# Designing a minibinder against a bacterial glutaredoxin

How does a small helical protein grip a patch where oily side chains, exposed backbone and charges of both signs lie close together? It has to cover the nonpolar surface while finding partners for the polar groups it takes away from water. That is the problem this bacterial glutaredoxin poses for a 90-residue minibinder.

Target sequence: MTLQESDILVYTTKVCPYCHAAKGLLNQKGVKFKEIDVSDPVERLALIEKAKGRKTVPQIFIKSQHIGGYDDLKALDDRGELDPLLL

Starting binder: SRRRAAIEELREAARRIEDPDARFYVEGLANYVDVLVEEIKGLIDSDDALRRYVLELRDTHSDIVARWMNPRDVDFMVRLLRRVARVYLQ

A model of the two together, with the target as the first chain:
């Protein structure tokens, strides 16, 4: 079973160093992901609802599970818990 | 080039930052210099406008940024971004 691009969503903005870091980590894992730019107010509101009121970027979703931001993604990876989610 | 000089302003500023999260963020802005300057070029002559831009970055770009960016850091960022934009646009 191959992980599809739409299985991983990264919400970003135009100027976002931590978005760059999150995408870099996912690229290092060799997975594809969909980037959603929340500069659009409609997408920003959708993010806030989907991310349980969090409005910061990045926000990462893997197979519909809300991972959180860069800190949360990094922590999962540091604990060895990220790779199993990407299978 | 002016673009390269603006990038170096960000990198030099980052090298002097002790807090590793703040240093990482400022160094990371160097990857966005073209877009960054485009967003702030109309704001650089108003302290209030540029400060609002910095506060928006703080509040929308990761909980990490909000953790380290106290009022003194906001002032630092305003001065840094103004200098970066002026170097880029000269």

Every structure and binding outcome here comes from computational prediction, with nothing measured in the laboratory.

On the target, the site spans a loop from T13 to C16, a helix carrying P17, Y18, H20 and A21, a loop from R54 to P58, and the stretch from G69 to D71. The binder faces it with helix 2 and the region joining helices 3 and 4. Each candidate is compared with the working design, the best so far. All edits are to the binder.

## 1. S62->E

What happens if this loop serine becomes a longer, acidic residue?

Result: The edit is predicted to be neutral and is not kept. S62 rests on target Y18 and makes a backbone hydrogen bond with target V57. E62 instead reaches target G69 and Y70 and bonds to the backbone of Y70 and D71. The lost contacts and the nearby negative charge of D71 may cancel that gain.

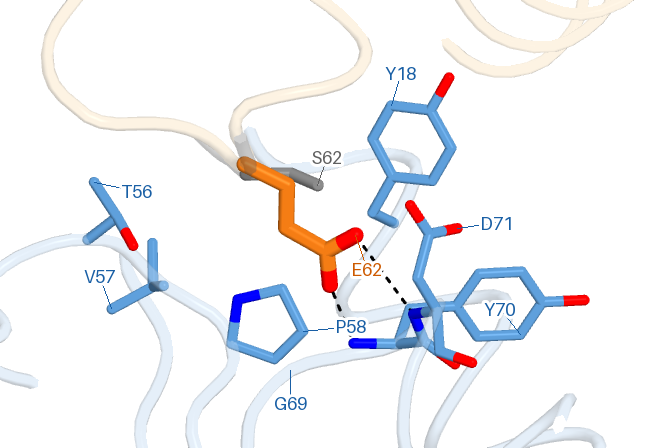
S62->E near target Y18, V57, Y70 and D71, with the old side chain gray, the new one orange and target residues blue. In every panel, a dashed line is a polar contact in that particular model; the text counts only contacts that most of the models share.

## 2. D21->L + Y25->K + E39->M

How does helix 2 respond to trading two acids for nonpolar residues and a tyrosine for lysine?

Result: The combination is predicted to be strongly deleterious, and no reliable complex emerges. In the working design, D21 bonds through its backbone to target Y18, Y25 covers target P17 and Y18, and E39 only grazes target K14 and V15. Losing the aromatic cover is a plausible cause, but the three edits cannot be separated.

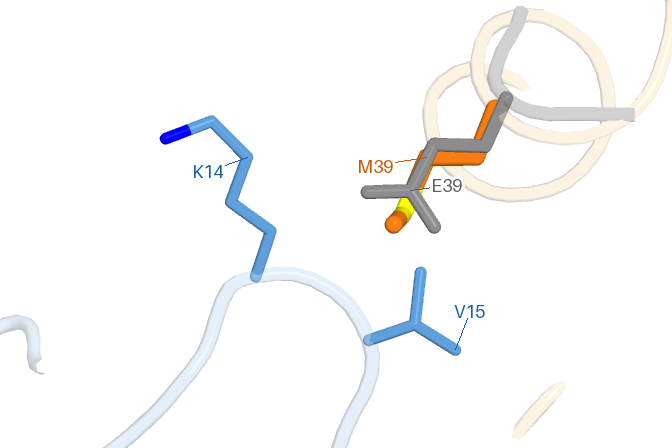
E39->M beside target K14 and V15, overlaid on the earlier design's pose.

## 3. V35->D

Can an acid replace this helix 2 valine?

Result: The prediction is neutral, so the working design stands. V35 sits against target V15, whereas D35 hardly reaches it. That small nonpolar contact appears dispensable.

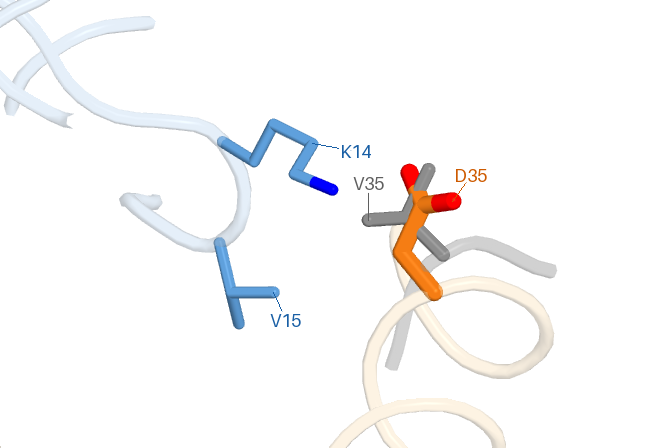
V35->D beside target K14 and V15.

## 4. Y32->M + L36->Q

What follows from a flexible side chain and an amide on successive turns of helix 2?

Result: A strongly deleterious effect is predicted, with the binder's placement left uncertain. Y32 had spanned target K14 through P17 as well as H20, bonding to the C16 backbone, while L36 had covered target V15. Methionine cannot supply that side-chain hydrogen bond and glutamine is more polar than leucine, so either could be responsible.

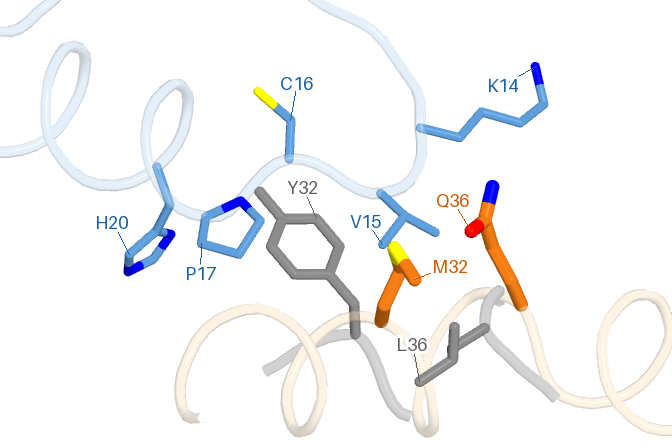
Y32->M + L36->Q near target K14, V15, C16, P17 and H20, overlaid on the earlier design's pose.

## 5. T60->N

Does it matter whether threonine or asparagine sits at this position in helix 3?

Result: Asparagine is predicted to be beneficial and enters the working design. Both residues make the same backbone-to-backbone hydrogen bond with target V57, so the contacts do not explain the gain. Asparagine may better suit the local backbone shape.

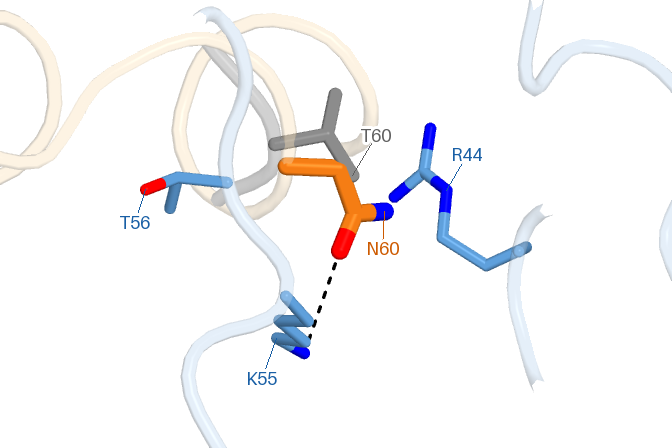
T60->N with target R44, K55 and T56.

## 6. N31->Y + Y32->H + S62->E

What if two ring-bearing residues go into helix 2, along with glutamate in the loop?

Result: Together they are predicted to be beneficial, and all three are carried forward. Y31 lies against target H20, as N31 did, but offers a broader surface. H32 gives up H20, keeps its contacts with target V15, C16 and P17, and bonds to the backbone of both K14 and C16.

S62 had only a marginal hold in the preceding design. E62 contacts target Y18, G69 and Y70 and bonds to the backbone of V57, Y70 and D71. Backbone NH groups at the start of a helix suit a carboxylate, even with acidic D71 nearby. Still, this edit was predicted to be neutral alone in candidate 1, and the credit belongs to the set.

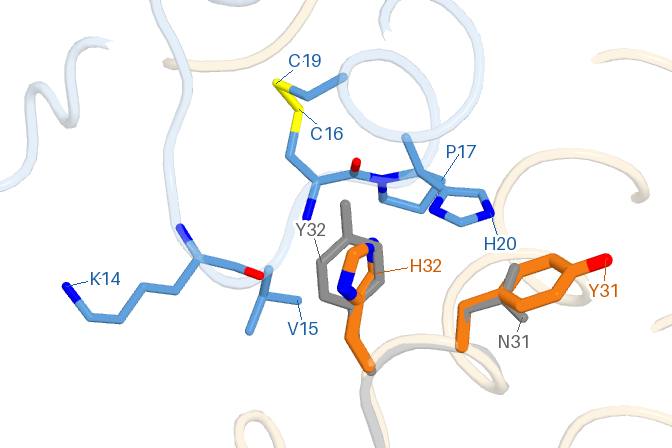
Y32->H and N31->Y near target K14, V15, C16, P17 and H20.

## 7. F24->M

Is the aromatic ring at this helix 2 position needed?

Result: The swap is predicted to be neutral, and F24 stays. Methionine retains the contact with target Y18 and exchanges A21 for Y70, while binder W68 gains a hydrogen bond to Y18. Nonpolar bulk of either shape seems to serve.

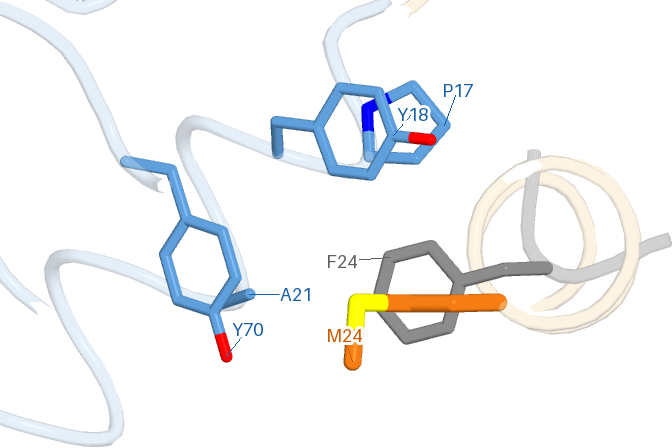
F24->M among target P17, Y18, A21 and Y70.

## 8. H32->R + V35->E

How do a long base and an acid fare on helix 2?

Result: This pair is predicted to be deleterious and is dropped. R32 loses the histidine's packing and its bonds to the target K14 and C16 backbone, and ends up near the like charge of target K23. E35 keeps the valine's contact with K14 but loses V15. Since an acid was tolerated at 35 earlier, arginine is the likelier cause.

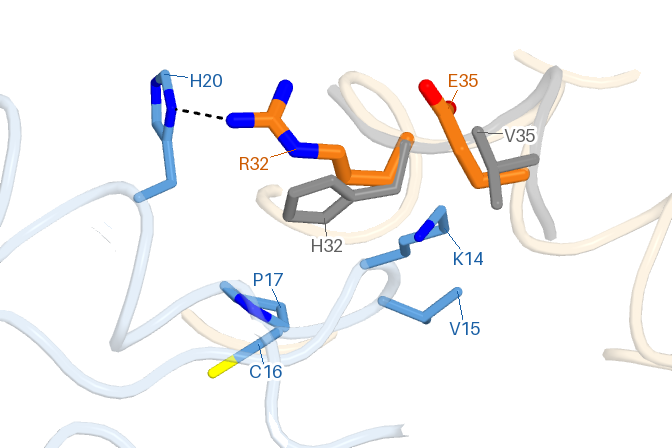
H32->R + V35->E near target K14, V15, C16, P17 and H20.

## 9. Y25->I

Can a branched aliphatic residue do this helix 2 tyrosine's job?

Result: Isoleucine is predicted to be strongly deleterious. It still touches target Y18 but no longer covers P17. Farther away, binder E62 loses its packing on target Y70 and its bond to the D71 backbone, and binder I64 leaves D71. The broad ring may therefore help seat the whole binder.

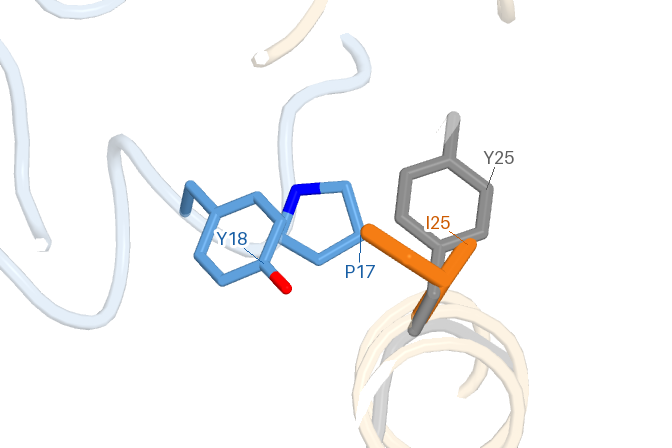
Y25->I beside target P17 and Y18.

## 10. H61->I

What does a purely nonpolar side chain do at this loop position?

Result: The edit is predicted to be strongly deleterious, leaving no dependable binding mode. H61 had bonded to target T13 and the V15 backbone while lying against C16 and V57. Isoleucine has no polar side-chain atoms and branches close to the backbone, so it may both strand those partners and fit poorly.

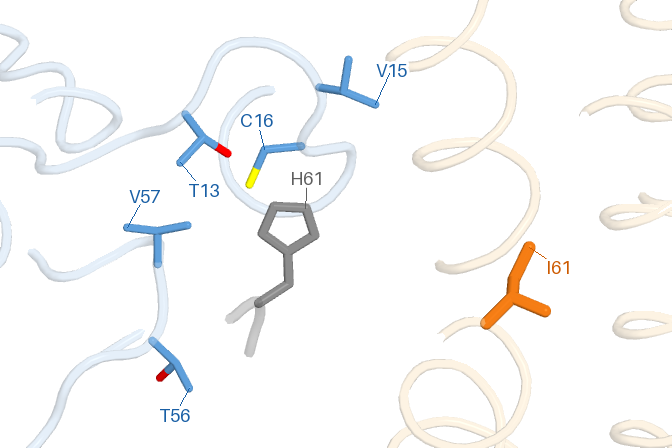
H61->I near target T13, V15, C16 and V57, overlaid on the earlier design's pose.

## 11. V35->D + H61->Q

What about an amide at that loop position, paired with aspartate in helix 2?

Result: The pair is predicted to be beneficial and joins the working design. Q61 preserves the bond to the target V15 backbone and the contact with C16, although it gives up T13 and V57. D35 stays against target K14 and leaves V15. Shorter contact lists do not explain an improvement, and neither edit is tested alone in this design. Comparison with isoleucine does suggest that the V15 backbone bond is worth preserving.

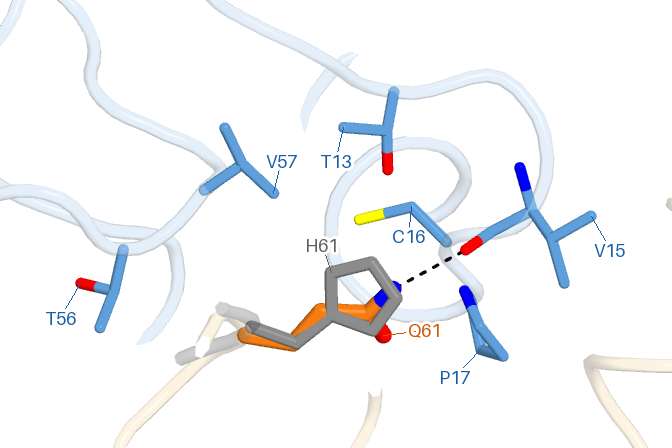
H61->Q near target T13, V15, C16 and V57.

## 12. Y31->M + L36->F + N60->D

How do two hydrophobic swaps in helix 2 combine with an acid in helix 3?

Result: The predicted effect is deleterious, and none is kept. M31 still meets target H20, F36 still meets V15, and D60 retains the backbone bond with V57. New salt bridges even form, from D60 to target R44 and from binder R67 to target D71. The contacts leave the decline unexplained, a reminder that extra ion pairs guarantee nothing.

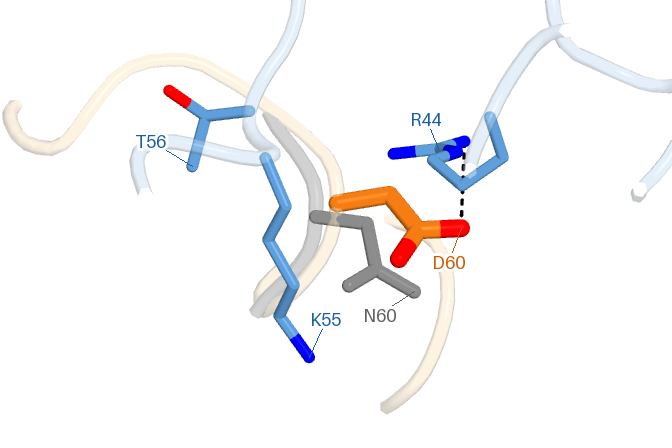
N60->D with target R44, K55 and T56.

## 13. D21->K + Y25->V + E62->S

What comes of a charge reversal and a smaller residue in helix 2, with serine back in the loop?

Result: These edits are predicted to be strongly deleterious. Position 21 stays marginal, and V25 scarcely reaches target P17 and Y18. S62 offers a hydrogen bond to target D71 in place of the glutamate's network from V57 to D71. Binder Q61 also loses its bond to target V15, and binder I64 leaves Y18. Shrinking two well-connected side chains probably loosens the interface broadly.

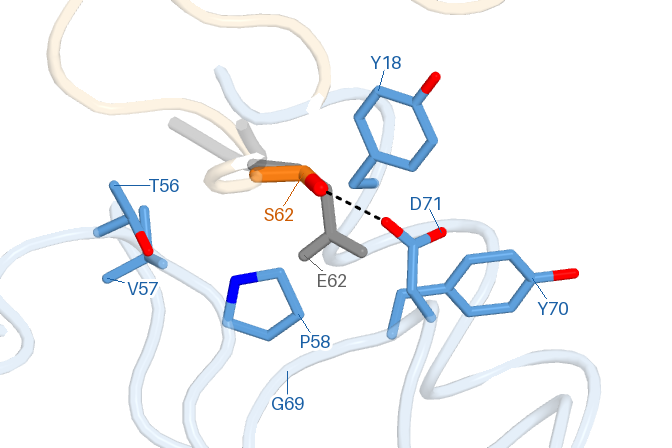
E62->S near target Y18, V57, Y70 and D71.

## 14. L36->K + Y53->E + V65->I

Can helices 2 and 3 take new charges while helix 4 takes a slightly larger residue?

Result: The candidate is predicted to be strongly deleterious and finds no settled position on the target. L36 had covered target V15, Y53 had just brushed it, and V65 had rested on target Y18. Placing charges around nonpolar V15 could be costly, though the edits might also disturb the binder's own fold.

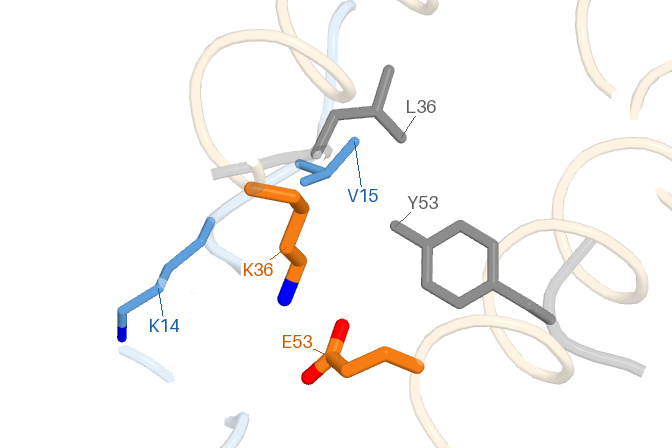
L36->K + Y53->E near target K14 and V15, overlaid on the earlier design's pose.

## 15. E39->L

What if this helix 2 glutamate at the rim of the interface becomes leucine?

Result: This single edit is predicted to be strongly deleterious, with no trustworthy complex. E39 makes only glancing contact with target K14 and V15, so direct contacts offer little explanation. Its charge may complement K14 at a distance or support the binder's structure. Candidate 2 also made this position nonpolar.

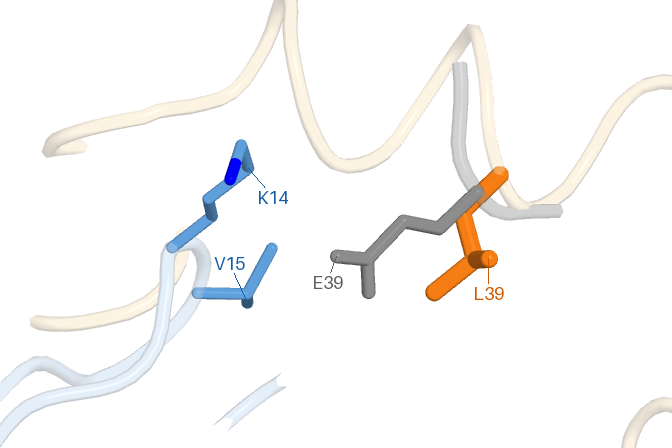
E39->L beside target K14 and V15, overlaid on the earlier design's pose.

## 16. L36->K + D63->K + V65->S

How does the binder handle two lysines and a serine across helices 2 and 4?

Result: Prediction marks the set as strongly deleterious, and the binding mode is unresolved. The edits replace the nonpolar residues that meet target V15 and Y18. They also put a positive charge where D63 had lightly touched target R54 and T56. Weaker packing and repulsion from R54 are both plausible.

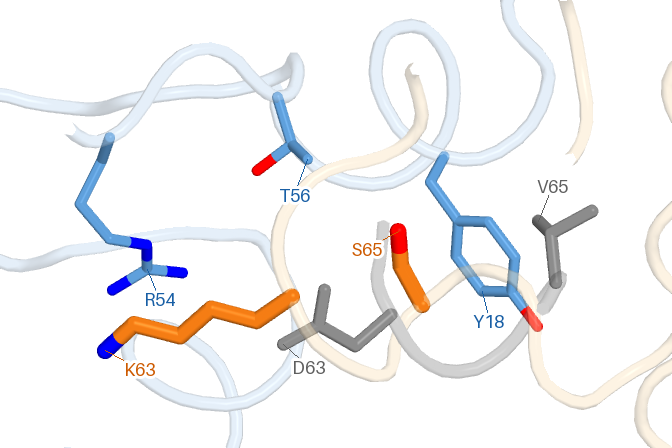
D63->K + V65->S near target Y18, R54 and T56, overlaid on the earlier design's pose.

## 17. D21->R + E62->D + D63->E

What happens when neighboring acids exchange lengths and helix 2 gains an arginine?

Result: The outcome is predicted to be strongly deleterious. R21, replacing a marginal contact with target Y18, forms a salt bridge with target D71. However, D62 loses the glutamate's packing and backbone bonds, and both it and E63 merely skim target T56. Aspartate may be too short, or arginine may draw the binder into a different position.

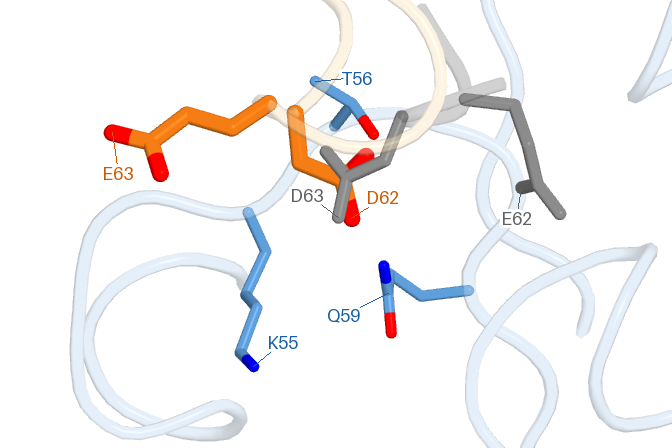
E62->D + D63->E near target K55, T56 and Q59, with the old binder overlaid on the new pose.

## 18. Y53->F + E62->Y

What is the effect of removing a hydroxyl in helix 3 and putting an aromatic ring in the loop?

Result: Both edits together are predicted to be strongly deleterious. F53 loses the tyrosine's faint contact with target V15. Y62 lies against target Y18 and D71 and hydrogen bonds to D71, but the backbone bonds to V57, Y70 and D71 disappear. Relieving the like-charge pairing seemingly cannot replace that network, although F53 may contribute to the decline.

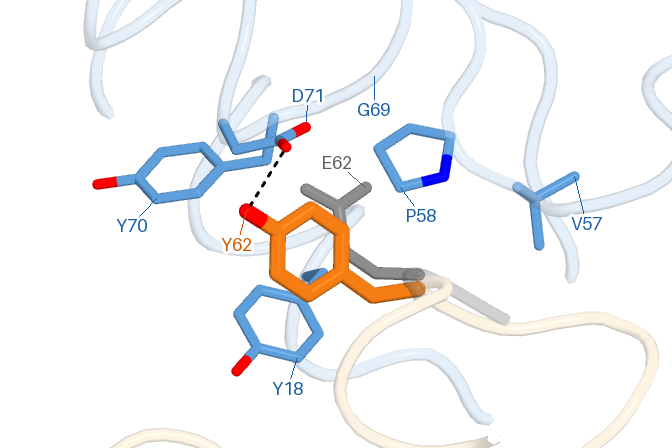
E62->Y near target Y18, V57, Y70 and D71.

## What this target wants

The best design is candidate 11, predicted to be far better than the start and modelled with a confident interface. It carries N31->Y + Y32->H + V35->D + T60->N + H61->Q + S62->E.

Final binder: SRRRAAIEELREAARRIEDPDARFYVEGLAYHVDDLVEEIKGLIDSDDALRRYVLELRDNQEDIVARWMNPRDVDFMVRLLRRVARVYLQ

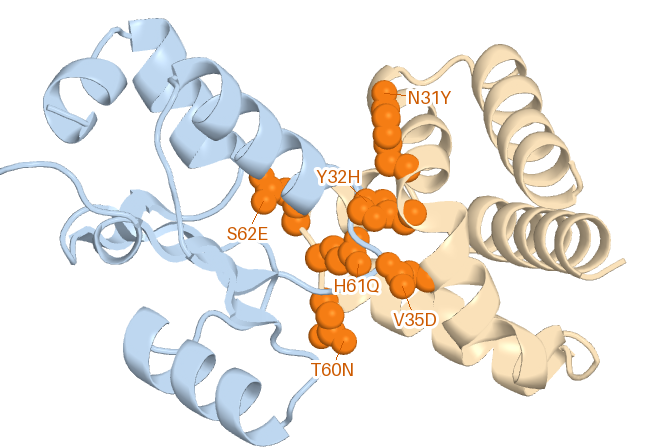
The final complex, with the target pale blue, the binder pale orange and side chains that differ from the start shown as orange spheres.

The predictions favor nonpolar cover over target V15, P17 and Y18. Binder Y25 has the clearest support, while position 24 accepts phenylalanine or methionine. L29, L36, I64 and V65 complete that cover, and Y31 meets target H20, though none of these is tested alone.

They also favor polar partners for the target's backbone: histidine at binder position 32 for K14 and C16, glutamine or histidine at 61 for V15, and glutamate at 62 for Y70 and D71. Asparagine is preferred over threonine at 60, where the binder's backbone pairs with V57. Position 35 tolerates aspartate, and position 39 is best left as glutamate.

The predictions argue against isoleucine at 25 or 61 and leucine at 39. With less certainty, because the edits came in groups, they disfavor arginine at 32, polar residues at 36, and replacing E62 once its network has formed. New salt bridges are not predicted to rescue a design that gives up packing and backbone hydrogen bonds.